# Tuning a nanobody against ribonuclease VapC

The target is ribonuclease VapC.

Target sequence: MITYLVDTSALWHLFRTPGALRPWEGHIAAGVLHLCEPTRAEFLYSATSPSHRDELAEELDALCLLSPVPKNAWRWVDTAQYKLSQRGQHRAAGAIDLLVCATAVHHGHTVLHVDNDFVTVAGVLKEVQQRDVRA

Starting nanobody, numbered sequentially along the chain: EVQLVESGGGLVQAGGSLRLSCAASGFTVDGKSMGWYRQAPGKQRVVVASINSFGVIEYPDSVKGRFTISRDNAKNTVYLQMNSLKPEDTAVYYCAKIRLLRAGYAVHWGQGTQVTVSS

The two are predicted to dock like this:
Amino acid sequence: MITYLVDTSALWHLFRTPGALRPWEGHIAAGVLHLCEPTRAEFLYSATSPSHRDELAEELDALCLLSPVPKNAWRWVDTAQYKLSQRGQHRAAGAIDLLVCATAVHHGHTVLHVDNDFVTVAGVLKEVQQRDVRA
Amino acid sequence: EVQLVESGGGLVQAGGSLRLSCAASGFTVDGKSMGWYRQAPGKQRVVVASINSFGVIEYPDSVKGRFTISRDNAKNTVYLQMNSLKPEDTAVYYCAKIRLLRAGYAVHWGQGTQVTVSS
């Protein structure tokens, strides 16, 4: 069964695009969607009040299981940036995107996104799997 | 204690309108995912309107253009305006606080209010 690590870009699509959750209802029920700490923090940054933040946190807990950032994630990020630089692409993904990728690789997840940076990273770092949430 | 109390149901002729109200207590409706559901006799409860935590609204095709969900944060109340009513709209209508998926993730239900549309 494919498991997913949901990037902030995919969360925005799921929450703001009417009907976007429908194709994922079975996946949510099966518990195959995952979230890491930096993505949770980025998403909750959008809250407009403590009450809204509490609601968003509850909805994330219902949508996703936690997959923690591994202790050695920054070593992976260093290596990934070097490999990207060898192909003239060191600016293709920021530190948070690479941290999401490191976390997904560690847990065996596919990155779920609406962000071409992940497509670029996966083209260079073969262990990264990615899927556009709209596909 | 969370409570949702529906009102405004009744008997109406086809083509008519009704406005349902859902008064909430024990939580604030602002920023929450809320929905209206209906259950016809012998049928499963189905969603007819929802508004999520970002204000995104969805309707099934069967009621789109005829039904409108809204909320009044000052009164802590959610509304369902039902226009151009048809006999197939006859059902018990329920307000719900929802968490994620439609009926499978409703956290709290109201008691329901009967809507009967005569031909």

Every structure and every effect on binding described here is a computer prediction, not a measurement.

## Round 1

Changing L to Y at position 100 and L to R at position 101, both in the binder's CDR3, is predicted to be strongly deleterious. In the starting design, L100 rests against target A62, while L101 only grazes target I28. The variant cannot be placed reliably on the target, so there are no new contacts to show which mutation is responsible. The starting design remains the parent.

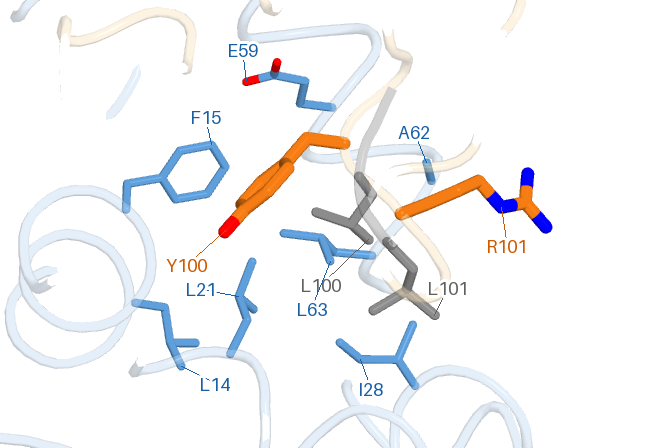
L to Y at 100 and L to R at 101 near target I28, A62 and L63, with old side chains gray, new ones orange and target residues blue. Dashes in these pictures mark polar contacts in a single prediction; the text goes by what most predictions agree on, which may be fewer bonds.

## Round 2

In CDR2, N to Y at position 52 is predicted to be beneficial. Binder N52 makes a hydrogen bond to the backbone of target F15, whereas the tyrosine has no lasting contact with the target.

The gains appear in CDR1, where T28 now packs against target S51 and forms a backbone hydrogen bond to it, and D30 bonds to target S49. Meanwhile, binder S33 and S53 lose their hydrogen bonds to target E59, and R99 leaves target A62. The benefit may come from a shift in how the nanobody sits, since the tyrosine's own contacts do not explain it. This variant becomes the parent.

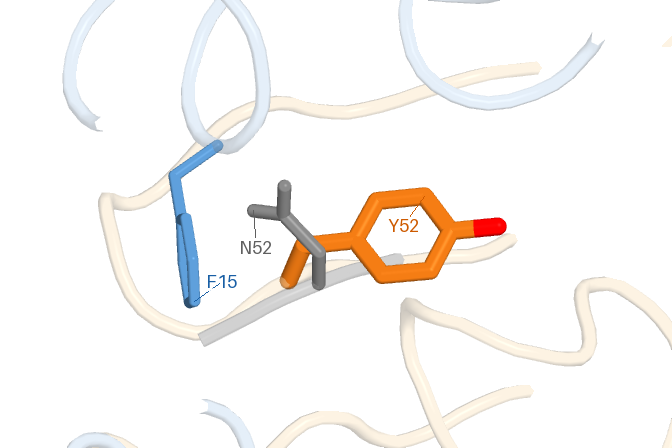
N to Y at position 52, beside target F15.

## Round 3

Two CDR2 mutations, S to I at position 53 and V to P at position 56, are together predicted to be highly deleterious. The parent's S53 has a backbone hydrogen bond to target H52, and V56 lies against target R16 and P18. No dependable complex emerges for the variant. A branched isoleucine or a rigid proline could distort this loop, but their effects cannot be separated, and neither is kept.

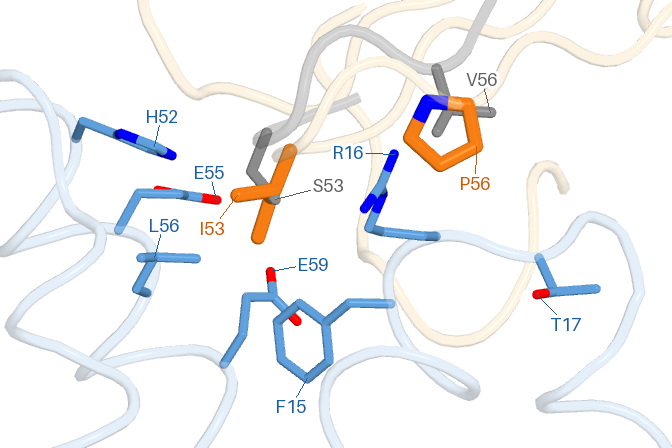
S to I at 53 and V to P at 56, with target F15, R16 and H52.

## Round 4

The CDR1 mutation S to P at position 33 is predicted to be deleterious. Binder S33 hydrogen-bonds to target E55 through both its backbone and its side chain. Proline merely packs against that glutamate, and a new contact between binder L100 and target E59 does not compensate. Proline has neither a backbone NH nor a hydroxyl to offer a carboxylate, which probably explains the loss. The parent keeps its serine.

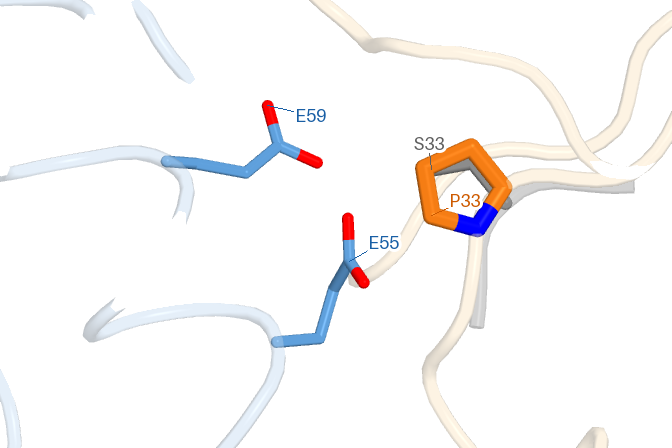
S to P at position 33, facing target E55 and E59.

## Round 5

Pairing S to L at position 53 with F to Y at position 54 is predicted to be severely deleterious. In the parent, S53 bonds to target H52, and F54 nestles among target W12, F15, R16, F43, H52 and L56, a largely aromatic and nonpolar pocket between helices. The variant has no trustworthy binding geometry and is discarded. Extra bulk beside the pocket or a hydroxyl within it could be the cause.

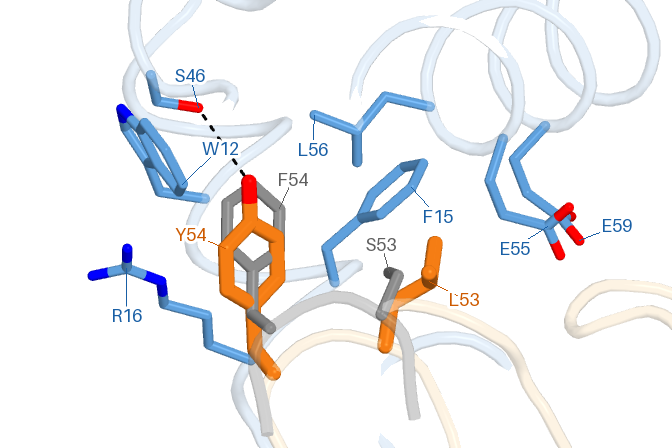
S to L at 53 and F to Y at 54, among target W12, F15, R16 and L56.

## Round 6

Next come K to H at position 32 and F to W at position 54, a combination predicted to be strongly deleterious. Binder K32, in CDR1, hydrogen-bonds to target S51 and lies along target E55. Histidine is shorter and mostly uncharged, so it may suit this acidic neighborhood less well, while tryptophan may strain the pocket that holds binder F54. The variant's placement is too uncertain to check either idea, and the parent stands.

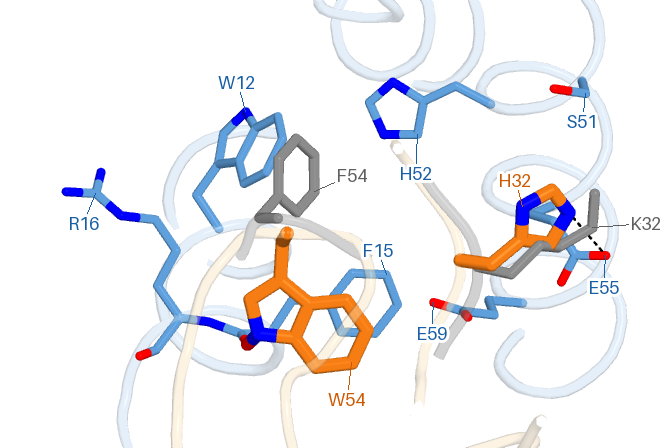
K to H at 32 and F to W at 54, with target W12, F15, S51 and E55.

## Round 7

With F to Y at position 54 and L to F at position 101, the effect is predicted to be highly deleterious. Both mutations alter nonpolar contacts: binder F54 fills its pocket, and in this parent L101 touches target L21, A62 and L63. Either larger side chain might fit poorly, but there is no credible arrangement of the variant to inspect. Both are dropped.

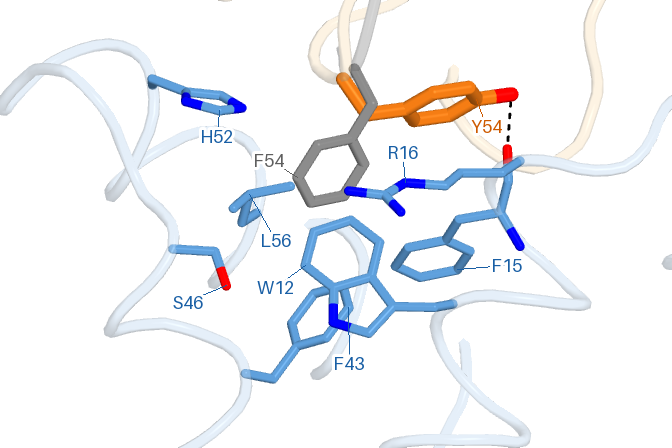
F to Y at position 54, surrounded by target W12, F15, F43 and H52.

## Round 8

Introducing S to D at position 33 alongside F to G at position 54 is predicted to be severely deleterious. No well-defined complex results, and the parent is retained. Glycine removes the ring that fills the target pocket, and aspartate puts a negative charge where serine bonds to target E55. An empty cavity and charge repulsion are both plausible causes.

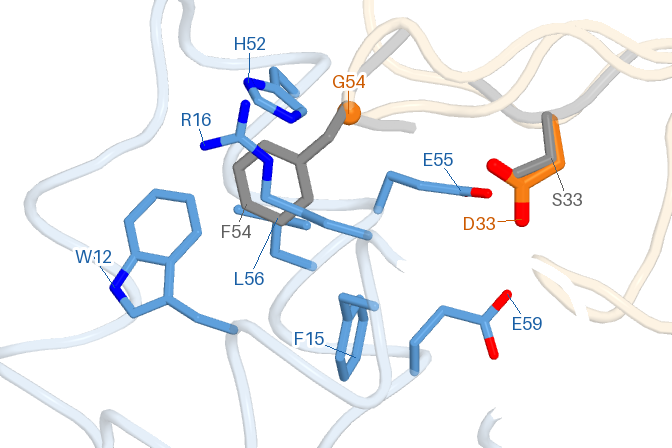
S to D at 33 and F to G at 54, overlaid on the parent's pose near target W12, F15, E55 and E59.

## Round 9

On its own, R to L at position 99 in CDR3 is predicted to be deleterious. The parent's R99 forms a salt bridge with target E58. Leucine still reaches the same helix and packs against target E58 and E59, but it cannot pair with their charges. This acidic surface appears to prefer a positive partner to a greasy one, and arginine stays.

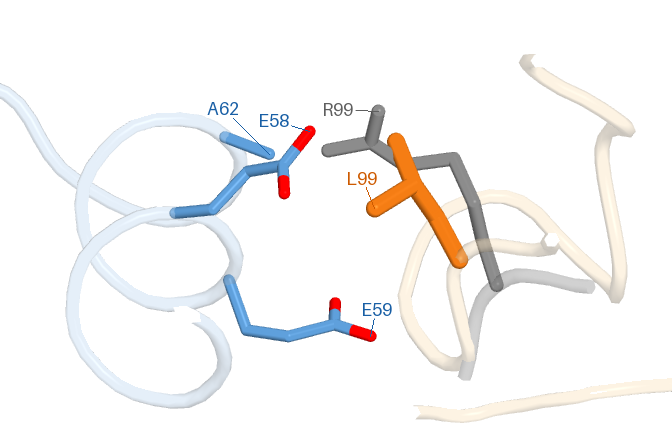
R to L at position 99, opposite target E58, E59 and A62.

## Round 10

Here F to Y at position 54 is made alone, and it is predicted to be strongly deleterious. Adding just a hydroxyl to the ring that sits among target W12, F15, F43 and L56 leaves no convincing docked structure. The pocket probably lacks room or a hydrogen-bonding partner for that group. This mutation could by itself account for rounds 5 and 7, so those rounds say little about its companions. The parent keeps F54.

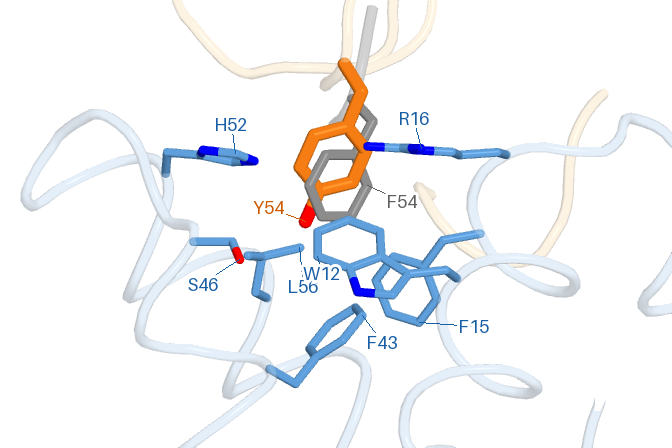
F to Y at position 54, with target W12, F15, F43, S46 and L56.

## Round 11

At the end of the binder's CDR2, E to W at position 58 is predicted to be highly deleterious. Binder E58 leans on P18 in a target loop, but with tryptophan there the nanobody's position becomes uncertain. So modest a contact does not explain so large a loss, although a bulky indole might crowd the loop. The mutation is not carried forward.

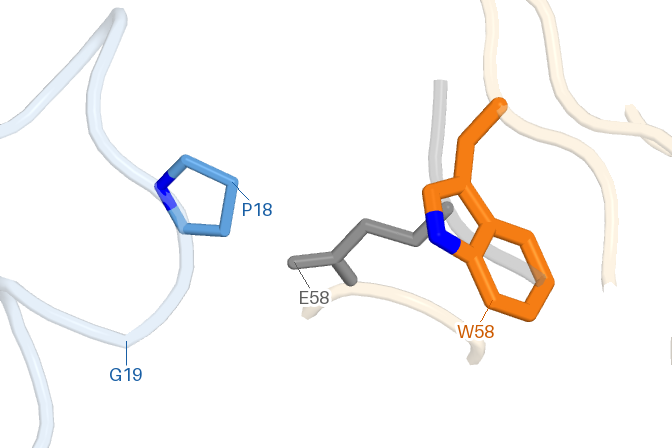
E to W at binder position 58, next to target P18 and G19.

## Round 12

Combining G to S at position 31 with L to F at position 100 is predicted to be severely deleterious. Binder G31 only brushes target H52 and E55. In this parent, L100 sits against target F15 and L21 and makes a backbone hydrogen bond to target E59.

The variant yields no reliable contacts for comparison. Serine might disfavor a CDR1 shape that glycine allows, or a flat ring might fit the nonpolar patch less well than leucine. The parent is unchanged.

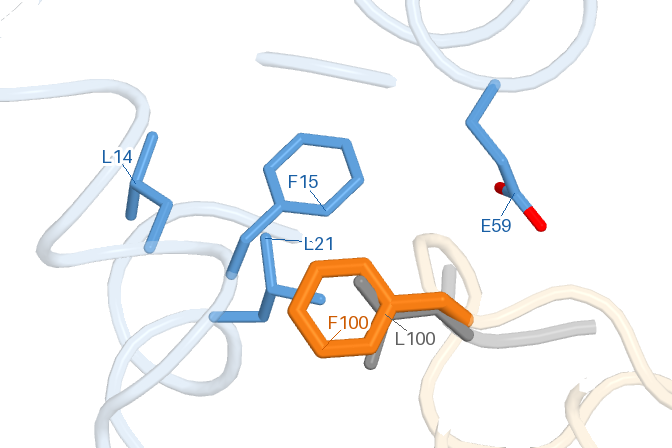
L to F at position 100, near target L14, F15, L21 and E59.

## Round 13

Together, K to R at position 32 and L to A at position 101 are predicted to be beneficial. Binder R32 preserves the lysine's hydrogen bond to target S51 and its packing with E55, and it adds salt bridges to target D54, E55 and E58. Arginine's broad guanidinium group is well suited to spanning neighboring carboxylates.

The smaller A101 gives up target L21 and A62, still touches L63, and gains a backbone hydrogen bond to target E59. Elsewhere, binder F54 picks up target S46, and binder E58 loses its packing against target P18. The salt bridges are an appealing explanation, but neither mutation is tested alone. Both enter the new parent.

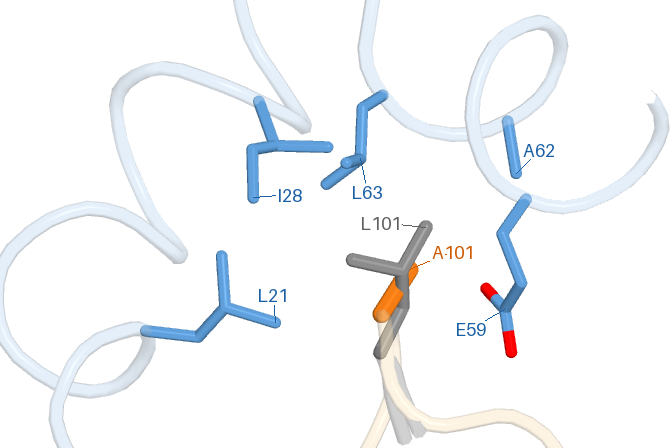
L to A at position 101, with target L21, E59, A62 and L63.

## Round 14

The pair S to N at position 33 and E to D at position 58 is predicted to be beneficial. Binder N33 retains the serine's hydrogen bonds to target E55, packs against it, and also bonds to target E59, plausibly because the amide reaches farther than a hydroxyl. Binder E58 only skims target P18 and G19, and the shorter aspartate makes no persistent contact.

Nearby, binder R99 moves its salt bridge from target E58 to E59, L100 gains packing against target E59, and R32 loses its bridge to target D54. The contacts point toward N33, though the aspartate may contribute too. The parent now carries both.

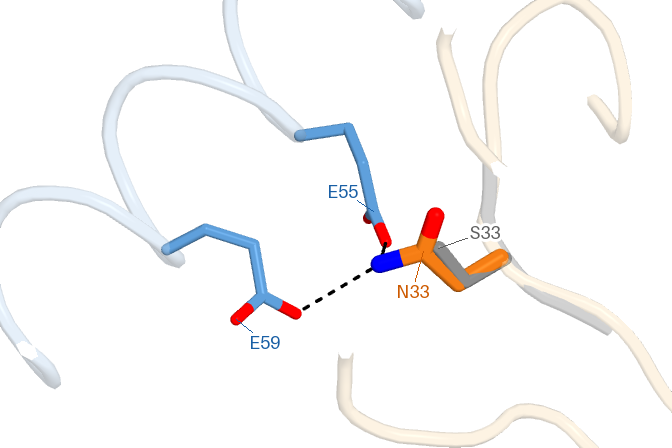
S to N at position 33, alongside target E55 and E59.

## Round 15

A variant with F to W at position 54 and L to Y at position 100 is predicted to be deleterious. Binder W54 still touches target W12, F15 and L56 and adds a hydrogen bond to the F15 backbone, but it loses target R16, F43 and H52. Binder Y100 keeps target F15, L21 and the backbone bond to E59, while trading packing with E59 for packing with target L14 and a hydrogen bond to its backbone.

Binder R99 also regains target E58 and A101 reaches target A62, while V56 loses target P18. Poorer seating in the pocket may outweigh the new bonds, although the two mutations are not separated. Both appear in the much larger losses of rounds 1 and 6, suggesting that the surrounding sequence matters. Neither is kept.

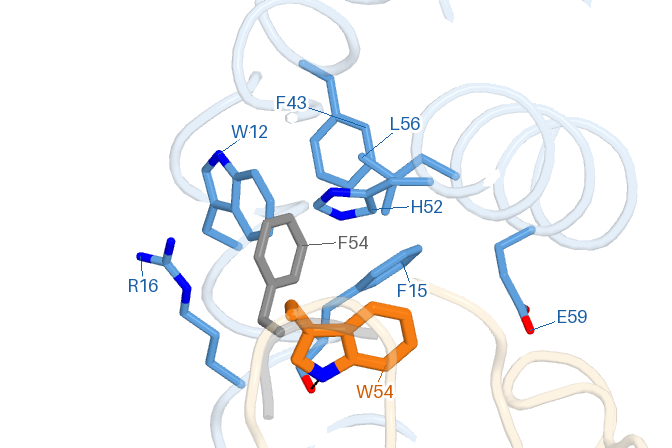
F to W at position 54, amid target W12, F15, R16, F43, H52 and L56.

## The final design

The best design is the parent from round 14, which is predicted to bind far better than the start and has a confidently modelled interface. It carries K to R at position 32, S to N at 33, N to Y at 52, E to D at 58 and L to A at 101.

Final sequence: EVQLVESGGGLVQAGGSLRLSCAASGFTVDGRNMGWYRQAPGKQRVVVASIYSFGVIDYPDSVKGRFTISRDNAKNTVYLQMNSLKPEDTAVYYCAKIRLARAGYAVHWGQGTQVTVSS

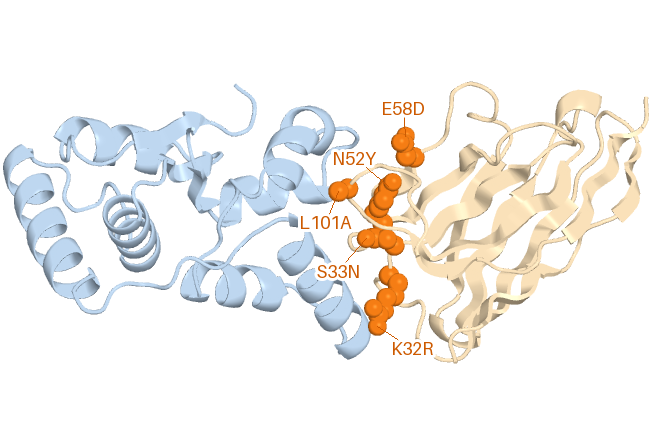
The final complex, with the target pale blue, the binder pale orange and the side chains that differ from the start as orange spheres.

## What VapC wants from a binder

The predictions favor phenylalanine at binder position 54, in the pocket lined by target W12, F15, F43 and L56. Tyrosine alone is strongly disfavored, and every variant with tryptophan or glycine there also loses ground. Binder L100 against target F15 and L21, and V56 against target R16 and P18, extend this packing. Aromatics at 100 and proline at 56 occur only in unfavorable pairs, so the case against them is less direct.

Along the acidic helix bearing target E55, E58 and E59, the predictions favor positive charges and hydrogen-bond donors: binder R32, N33, R99 and K97, which forms a salt bridge with target E55. At the edge, binder T28 and D30 supply hydrogen bonds to target S51 and S49. These appear with Y52, which is favored despite having no stable target contact of its own.

The predictions argue against proline at binder position 33, leucine at 99 and tryptophan at 58. Overall, they favor a binder that leaves its phenylalanine anchor intact and meets the neighboring glutamates with positive and polar side chains.